# Designing a minibinder against a bacterial transposase family protein

The target was a bacterial transposase family protein, and the sequence used may represent just one of its domains.

Target sequence: MTQQELFAAALGLVAPWKVVRIEFSAAEKRLDIHLDFDRGSLFPCPNCQALGKAYDTTDDCWRHLNFFQHAAFLHARVPRCDCQSCHTIRKVAVPWARPGSGFYPFV

Starting binder, 78 residues: SNYFKEGSDFIYLFYEMMVKGSKEADKRVEKKIKKLKKKKKKKGKKVTEKDIFSVKIDVSIEFFEKYIKKQKKKKKKQ

In silico complex, binder last:
């Protein structure tokens, strides 16, 4: 198992999402995980689940669970789905977070 | 089934593994780093930031594989 595969599994990633870069700093006690998708990827419409293309993207960052003593941050460009079935353009749900909420509620 | 719940369950359980098992995981890392320091000292070298990350990744894989094995047993009993 590679480190990219480990974090993909830990984050619950499903296609088309993948880990593309990991930056580790022992000095800053920080881990930055960069998530992305391939050009031409399709996303489920938030309303009807029909697959649609990315219309545009917005960069976002989430405070993730720690990796040992390191603060973990997730970075992704989040697409809006251009749904041909609903005729809407809406922000997709990401596998690691609920729409409009933080990455993971602390218990 | 909740599609969000499945992704959250993995992330949540990874959090519980790392937080609840943090002392055990930290001890495992400490042991591996001590061995690596000894080995590198014989060669006149030091443990690097990259080495520390690799050790933490290896320990995380060990704990994650144990977790996956336990979840398969739970599904079998359901």
């Amino acid at each position: 198992m590679t480190q990219q595969e480990l974090f993909a599994a830990a984050l619950g990633l499903v296609a088309p999402w993948k880990v593309v870069r990991i930056e580790f700093s022992a000095a800053e006690k920080r881990l930055d995980i960069h998530l992305d998708f391939d050009r031409g990827s399709l996303f489920p419409c938030p309303n009807c689940q029909a697959l649609g293309k990315a219309y545009d993207t917005t960069d976002d960052c989430w405070r993730h669970l720690n990796f040992f003593q390191h603060a973990a941050f997730l970075h992704a460009r989040v697409p809006r789905c251009d749904c041909q079935s609903c005729h809407t353009i809406r922000k997709v749900a990401v596998p690691w977070a609920r729409p409009g909420s933080g990455f993971y509620p602390f218990v | 089934s909740n599609y969000f719940k499945e992704g959250s369950d993995f992330i949540y359980l990874f959090y519980e593994m790392m937080v609840k098992g943090s002392k055990e995981a930290d001890k495992r890392v400490e042991k591996k780093i001590k061995k690596l320091k000894k080995k590198k000292k014989k060669k006149g070298k030091k443990v690097t930031e990259k080495d520390i990350f690799s050790v933490k990744i290896d320990v995380s894989i060990e704990f994650f594989e144990k977790y996956i094995k336990k979840q398969k047993k739970k599904k079998k009993k359901q």

The site was largely hydrophobic. It included a helix near the target's N-terminus (Gln3, Leu6, Phe7, Ala9, Ala10), strand residues Ile22, Phe24 and Leu31, and a loop running from Phe67 to His70. The starting binder met it mainly with helices 1 and 3.

All structures and outcomes here were computed, and nothing was measured in the laboratory. Each design was built from the best design so far and compared with it.

## 1. Tyr15 to Arg, Ile57 to Met

Swapping Tyr15 to Arg and Ile57 to Met made the binder less likely to bind, by the model. Tyr15 in helix 1 had rested against the target's Leu65 and Phe106, and Ile57 in helix 3 against its Gln3, Leu6 and Phe7. The variant could not be placed reliably. A charge among hydrophobic neighbours may have been costly, but the two effects could not be separated.

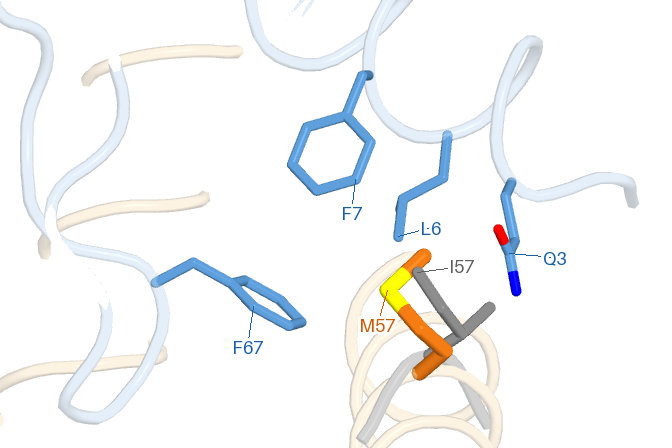
Ile57 to Met by target Gln3, Leu6, Phe7 and Phe67, with the old side chain gray, the new one orange and target residues blue. Throughout, dashed lines are the polar contacts of just the one model drawn; the text follows the consensus of the predictions, so the two can differ.

## 2. Lys56 to Glu

Lys56 to Glu, in helix 3, ranked higher and became the best design so far. Like the lysine, Glu56 lay against the target's Phe67 and Phe68 and hydrogen-bonded to His70. The binder repositioned, bringing its Ile57 onto target Phe67, while binder positions 26 and 56 both lost hydrogen bonds to target Gln69. A carboxylate may be the better partner for the histidine, since it can accept a hydrogen bond from the ring.

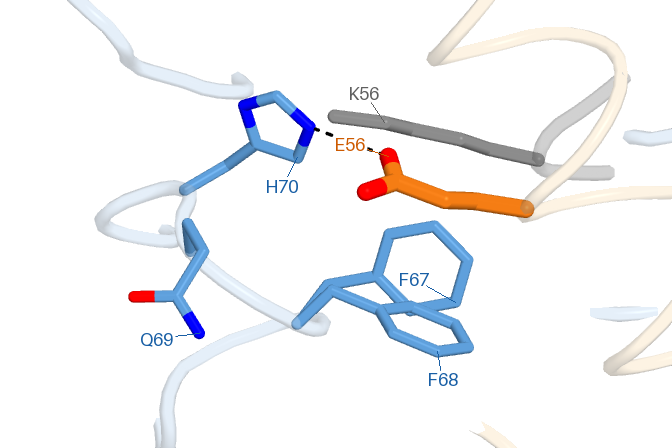
Lys56 to Glu with target Phe67, Phe68, Gln69 and His70.

## 3. Phe10 to Val, Ala25 to Ile, Glu56 to Asp

Together, Phe10 to Val, Ala25 to Ile and Glu56 to Asp were far inferior by the score, leaving no dependable model of the complex. Phe10 had covered the target's Ala9, Ala10 and Gly12, and Ala25 in helix 2 had touched its Phe68. Aspartate keeps the charge of Glu56 but may be too short to reach target His70, although either of the other swaps could also have been responsible.

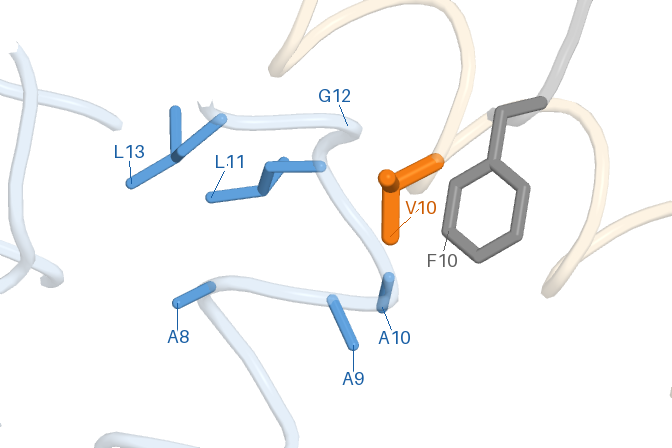
Phe10 to Val near target Ala9, Ala10 and Gly12, with the variant laid onto the earlier pose.

## 4. Ser8 to Ala, Phe10 to Leu, Tyr12 to Phe

Three helix 1 swaps, Ser8 to Ala, Phe10 to Leu and Tyr12 to Phe, ranked about level and were not kept. Position 8 stayed clear of the target, and position 12 lost only a glancing contact with Arg98. Leu10 retained the target's Gly12 but not Ala9 or Ala10, and binder Ile11 slipped off target Leu11. These contacts apparently mattered little.

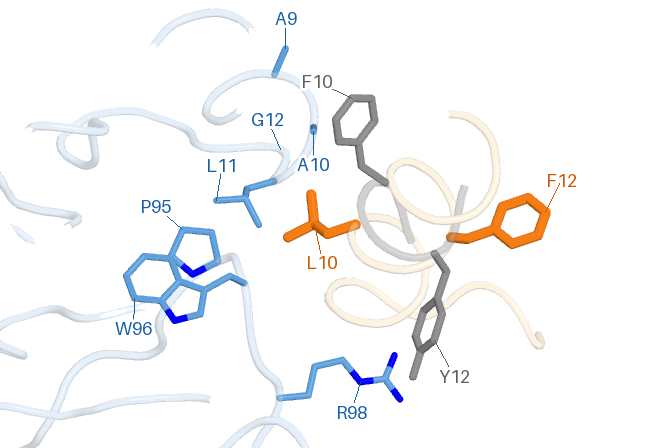
Phe10 to Leu and Tyr12 to Phe near target Ala9, Ala10, Gly12 and Arg98.

## 5. Glu49 to Phe

On its own, Glu49 to Phe was predicted to diminish binding. The glutamate, in helix 3, had touched the target's Ala26. Phenylalanine kept that contact and added target Phe24 as the binder moved, so lost packing did not explain the result. This spot may suit a polar side chain better than a bulky ring.

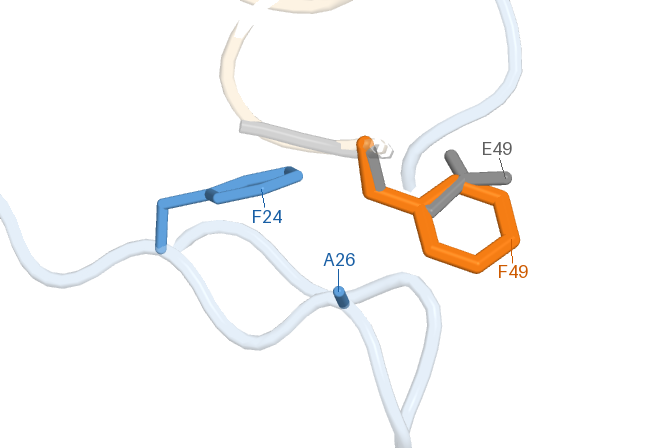
Glu49 to Phe beside target Phe24 and Ala26.

## 6. Ile11 to Lys, Glu49 to Asp

Ile11 to Lys with Glu49 to Asp was superior by the score, and both were carried forward. Lys11 stayed against the target's Leu11 and traded Trp96 for Gly12. Asp49 nestled against target Phe24, Ser25 and Ala26 and hydrogen-bonded to the Ala26 backbone, a natural role for a short carboxylate.

In the adjusted pose, binder Phe14, Ile52 and Phe53 reached target Leu6, Phe24 and Gln3, respectively, while binder Phe10 and Phe64 lost some packing. Neither swap could be credited alone.

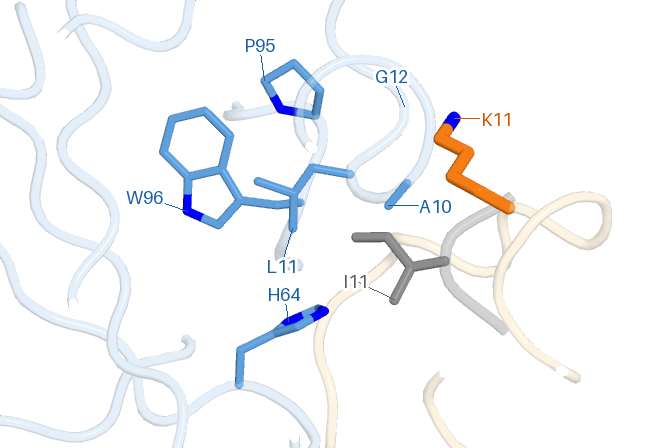
Ile11 to Lys near target Leu11, Gly12 and Trp96.

## 7. Ile57 to Met

Tried alone, Ile57 to Met ranked lower. Methionine touched the same target residues as isoleucine: Gln3, Leu6, Phe7 and Phe67. The binder moved, however, separating its Glu56 from the face of target His70 and its Lys11 from Gly12, while its Phe14 traded Leu6 for Phe7 and Phe67. The cost may have come from this rearrangement rather than from the methionine's own contacts.

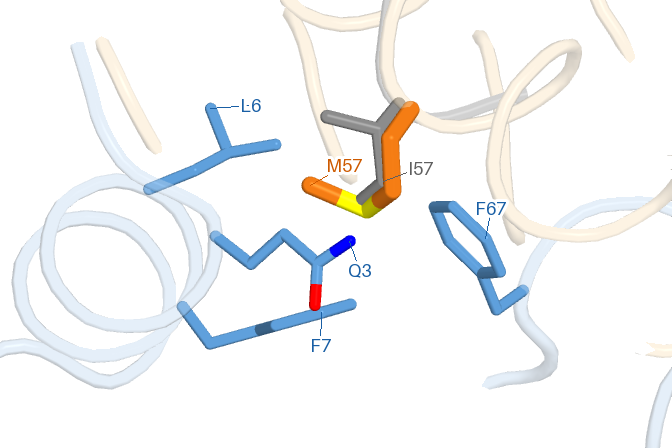
Ile57 to Met among target Gln3, Leu6, Phe7 and Phe67.

## 8. Tyr3 to Phe

Tyr3 to Phe left predicted binding essentially unchanged and was not adopted. Neither ring made lasting contact with the target from the binder's N-terminal loop, so the lost hydroxyl presumably had no role at the interface.

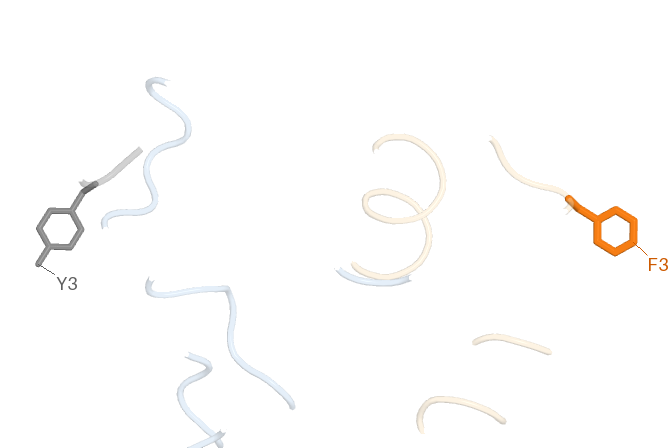
Tyr3 to Phe, with the old binder laid onto the new pose and no target residue close enough to draw.

## 9. Lys11 to Glu, Met18 to Thr, Asp49 to Arg

With Lys11 to Glu, Met18 to Thr and Asp49 to Arg, the design was less likely to bind, by the model. Glu11 fell away from the target. Arg49 lost the hydrogen bond to target Ala26 and put a positive charge near target Lys29, and binder Ile52 left Phe24. Thr18 gained a backbone hydrogen bond with target Asn66 and contact with Phe67, but the two charge reversals plausibly outweighed this.

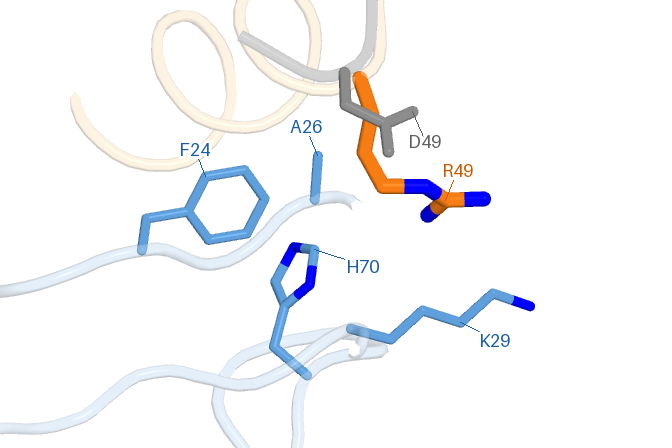
Asp49 to Arg near target Phe24, Ala26 and Lys29, with the old binder laid onto the new pose.

## 10. Asp9 to Ile, Lys11 to Gln, Ile57 to Met

The combination of Asp9 to Ile, Lys11 to Gln and Ile57 to Met was inferior by the score. Position 9 remained off the interface, and Met57 kept the isoleucine's partners. Gln11 moved from the target's Leu11 and Gly12 to Ala10 and Tyr104, hydrogen-bonding to the tyrosine. Since Met57 had already ranked lower alone in this background, the glutamine was not necessarily at fault.

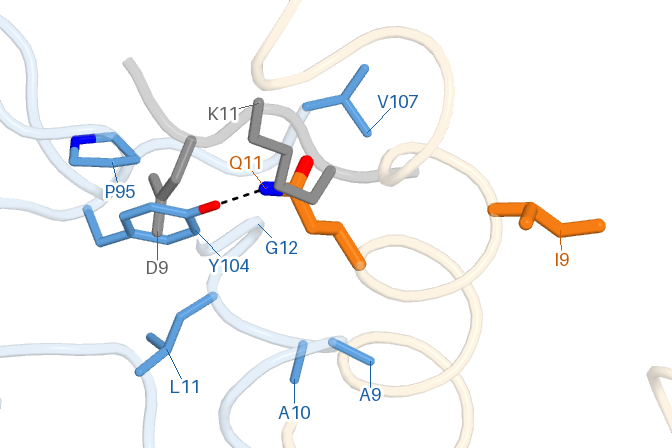
Lys11 to Gln and Asp9 to Ile near target Ala10, Leu11, Gly12 and Tyr104.

## 11. Asn2 to Asp, Glu6 to Tyr, Phe53 to Ile

Asn2 to Asp, Glu6 to Tyr and Phe53 to Ile together ranked lower. The two loop positions stayed away from the target. Phe53 in helix 3 had filled a pocket lined by target Gln3, Phe7, Ile22, Phe24, Leu31 and Phe67, whereas Ile53 reached only Phe24 and His70. Binder Asp49 also lost its hydrogen bond. Despite new contacts elsewhere, the likeliest explanation was that isoleucine could not fill the space left by the ring.

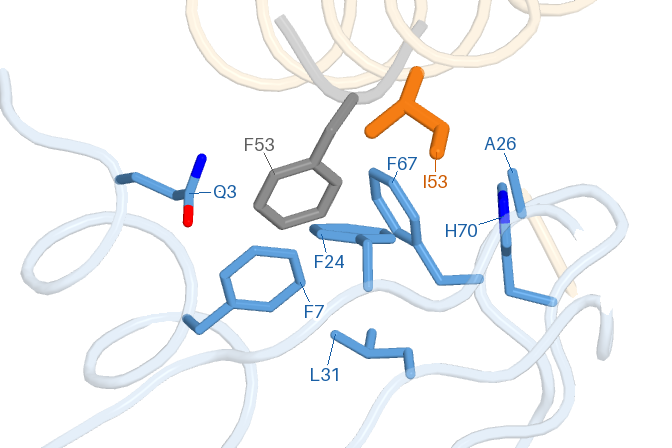
Phe53 to Ile with target Gln3, Phe7, Phe24, Leu31, Phe67 and His70.

## 12. Asp26 to Glu, Ile52 to Thr, Ser60 to Tyr

Swapping Asp26 to Glu, Ile52 to Thr and Ser60 to Tyr was predicted to diminish binding sharply, and the binder's placement became uncertain. Asp26 had only grazed the target's Phe68, and Ser60 its Leu6, Phe67 and Phe68, while Ile52 had leaned on Phe24. Threonine offers that ring less hydrophobic surface, and tyrosine may have been too large for position 60.

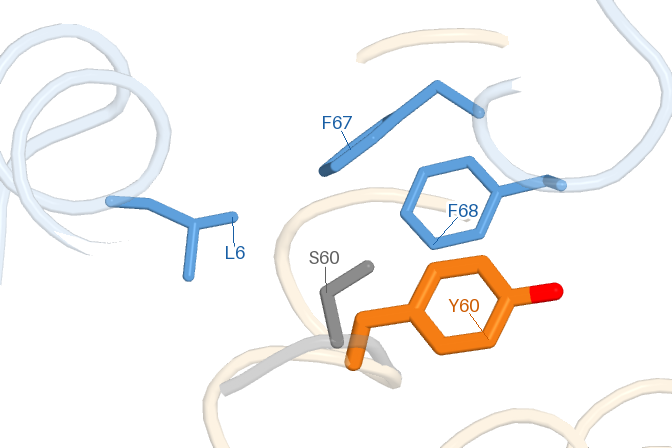
Ser60 to Tyr by target Leu6, Phe67 and Phe68.

## 13. Phe4 to Leu, Ala25 to Gln, Glu56 to Ala

Phe4 to Leu, Ala25 to Gln and Glu56 to Ala left the design far less likely to bind, by the model. Position 4 was off the interface before and after, and Gln25 touched target Phe68 as alanine had. Ala56 still met target Phe67 and Phe68 but lost His70 altogether. That missing hydrogen bond was the most visible candidate for the drop.

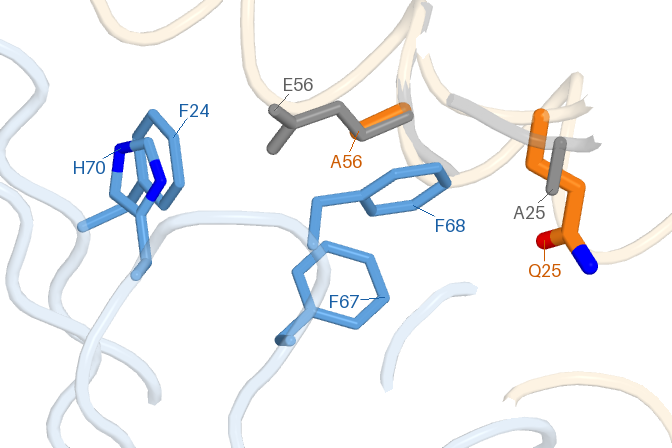
Glu56 to Ala and Ala25 to Gln near target Phe67, Phe68 and His70.

## 14. Gly7 to Pro, Phe10 to Leu, Ile57 to Met

Gly7 to Pro, Phe10 to Leu and Ile57 to Met were together predicted to boost binding, giving a new best design so far. Positions 7 and 10 had been out of contact, but Pro7 now met the target's Gly12 and Val14, and Leu10 its Ala9. Met57 kept the isoleucine's neighbours. Binder Lys11 gained a backbone hydrogen bond with target Ala9, and binder Ile61 and Phe64 reached Gln3 and Leu6, while Asp49 and Phe53 gave up a little packing.

Proline's rigid ring may have helped seat the start of helix 1, though it was never tested alone. Met57's earlier results suggest that its effect depended on context, or that the other swaps compensated for it.

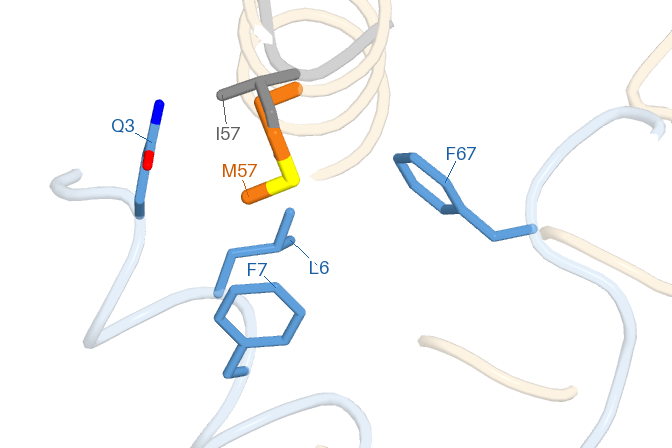
Ile57 to Met against target Gln3, Leu6, Phe7 and Phe67.

## 15. Lys11 to Glu, Asp49 to Met, Glu56 to Phe

Lys11 to Glu, Asp49 to Met and Glu56 to Phe ranked much lower, with no trustworthy binding geometry. The old side chains had hydrogen-bonded to the target's Pro95 backbone, Ala26 backbone and His70, respectively. Glutamate cannot donate a hydrogen bond as lysine does, and methionine and phenylalanine are poor substitutes for carboxylates, so several polar anchors were probably lost at once.

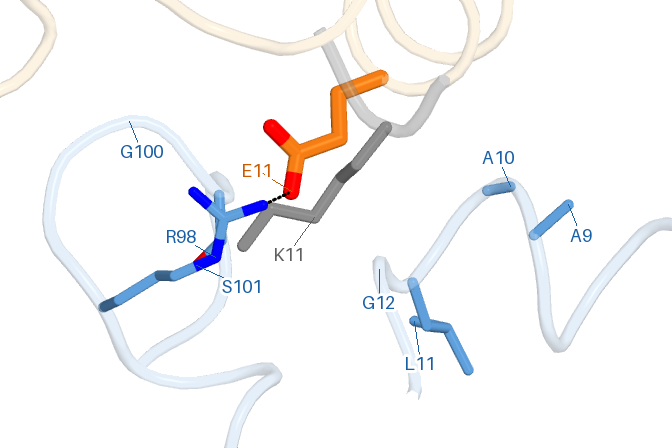
Lys11 to Glu near target Ala9, Leu11, Gly12 and Arg98.

## 16. Phe4 to Ile, Ile52 to Pro, Phe64 to Pro

The design with Phe4 to Ile, Ile52 to Pro and Phe64 to Pro was markedly inferior by the score and could not be docked with confidence. Phe4 had been clear of the target, but Ile52 had touched its Phe24, and Phe64 its Met1, Leu6 and Ala9. Proline lacks the backbone NH needed within a helix, so these swaps likely distorted helix 3 as well as removing hydrophobic surface.

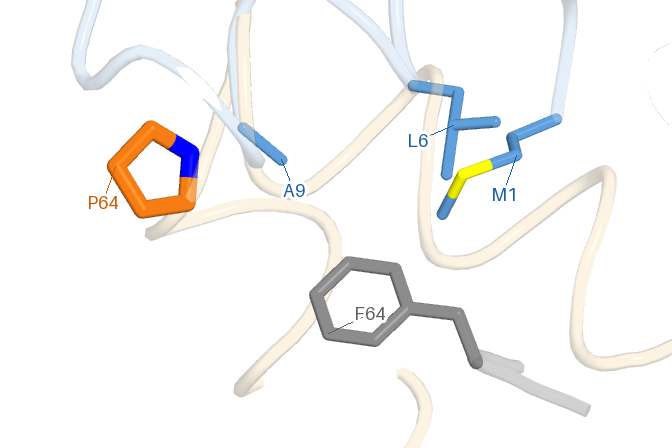
Phe64 to Pro near target Met1, Leu6 and Ala9, with the variant laid onto the earlier pose.

## 17. Lys11 to Asp, Glu56 to Ala, Ile61 to Leu

Predicted binding diminished steeply with Lys11 to Asp, Glu56 to Ala and Ile61 to Leu, and no reliable pose emerged. Ile61 had rested on the target's Met1, Gln3 and Leu6, and leucine was a conservative replacement. The other swaps were likelier causes, as they removed the groups that had hydrogen-bonded to the target's Pro95 backbone and His70.

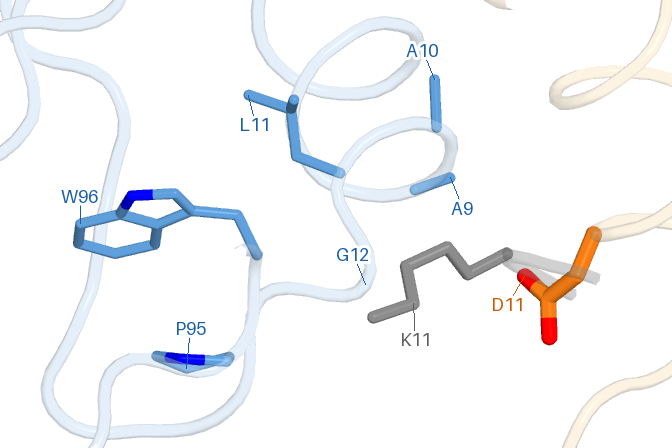
Lys11 to Asp near target Ala9, Leu11, Gly12 and Pro95.

## 18. Lys11 to Trp, Phe64 to Ile

By the model, Lys11 to Trp with Phe64 to Ile was much less likely to bind, and its position on the target was unresolved. Tryptophan may have been too bulky where lysine had run along target Leu11 and Gly12. Isoleucine may also have covered target Met1, Leu6 and Ala9 less well than the Phe64 ring.

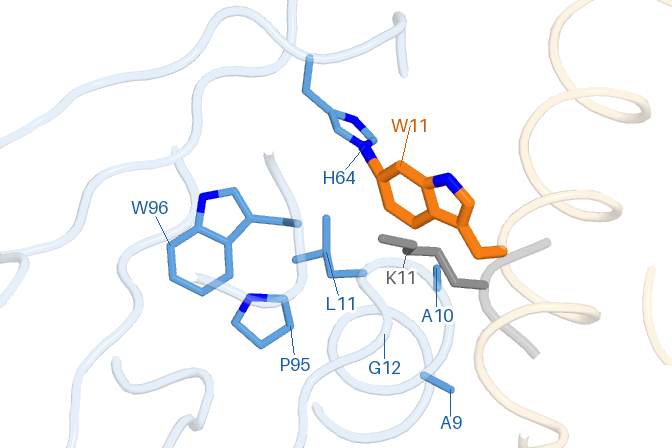
Lys11 to Trp near target Leu11, Gly12, Pro95 and Trp96.

## 19. Ser1 to Asn, Ser60 to His, Lys77 to Ala

Ser1 to Asn, Ser60 to His and Lys77 to Ala ranked higher and were kept. Positions 1 and 77 did not engage the target, but His60 settled against its Phe68, which serine had only brushed. Binder Phe14 and Met18 also reached that ring, with Phe14 adding Phe67. Meanwhile, binder Ala25 left Phe68, Tyr15 left Leu65, and Lys11 lost its hydrogen bond to Pro95. Better coverage of Phe68 was a plausible reason for the gain, though His60 was not tested separately.

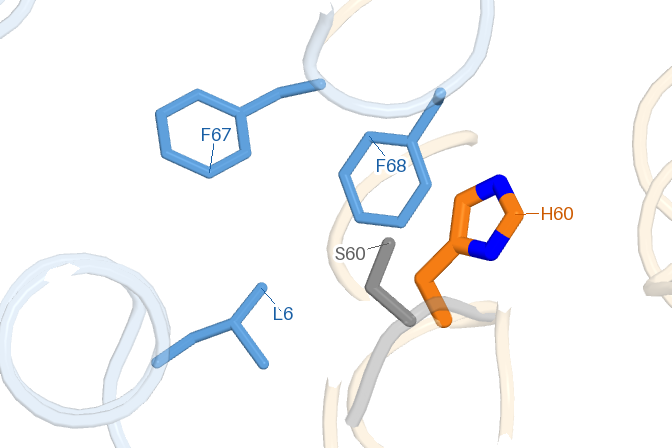
Ser60 to His by target Leu6, Phe67 and Phe68.

## The resulting binder

Design 19 was the best overall, ranking far higher than the start with a confidently predicted interface. It carried the swaps from designs 2, 6, 14 and 19.

Final sequence: NNYFKEPSDLKYLFYEMMVKGSKEADKRVEKKIKKLKKKKKKKGKKVTDKDIFSVEMDVHIEFFEKYIKKQKKKKKAQ

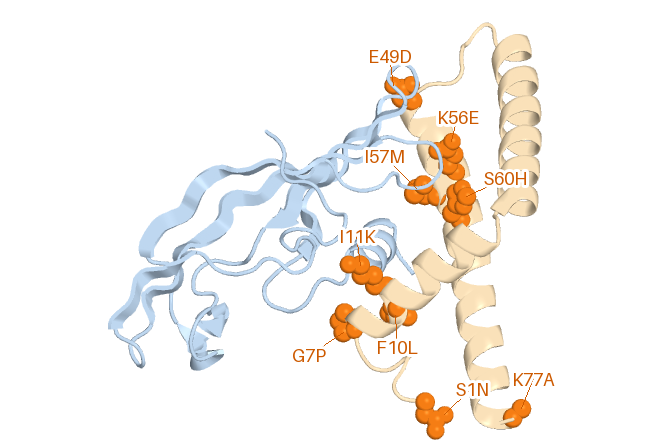
The final complex, with the target pale blue, the binder pale orange and side chains that differ from the start as orange spheres.

## What the predictions favor at this site

The predictions favored a hydrophobic face on binder helix 3. That meant an aromatic ring at 53 for the pocket formed by target Phe7, Ile22, Phe24 and Leu31, supported by Ile52, Ile or Met at 57 depending on context, Ile61 and Phe64. Binder Phe14, Met18 and His60 covered target Phe68, while Pro7, Leu10 and Lys11 fitted along the target's Ala9 to Val14 stretch.

Two acidic binder residues supplied hydrogen bonds: Glu56 to target His70, and Asp49 to the backbone of target Ala26. Glu56 had the clearest support, as the only swap that ranked higher on its own.

The predictions disfavored hydrophobic or positive side chains at binder position 49, a smaller residue at 53, prolines within helix 3, and replacing Lys11 or Glu56. Most of these changes were tested alongside other swaps, so their individual effects remain inferences.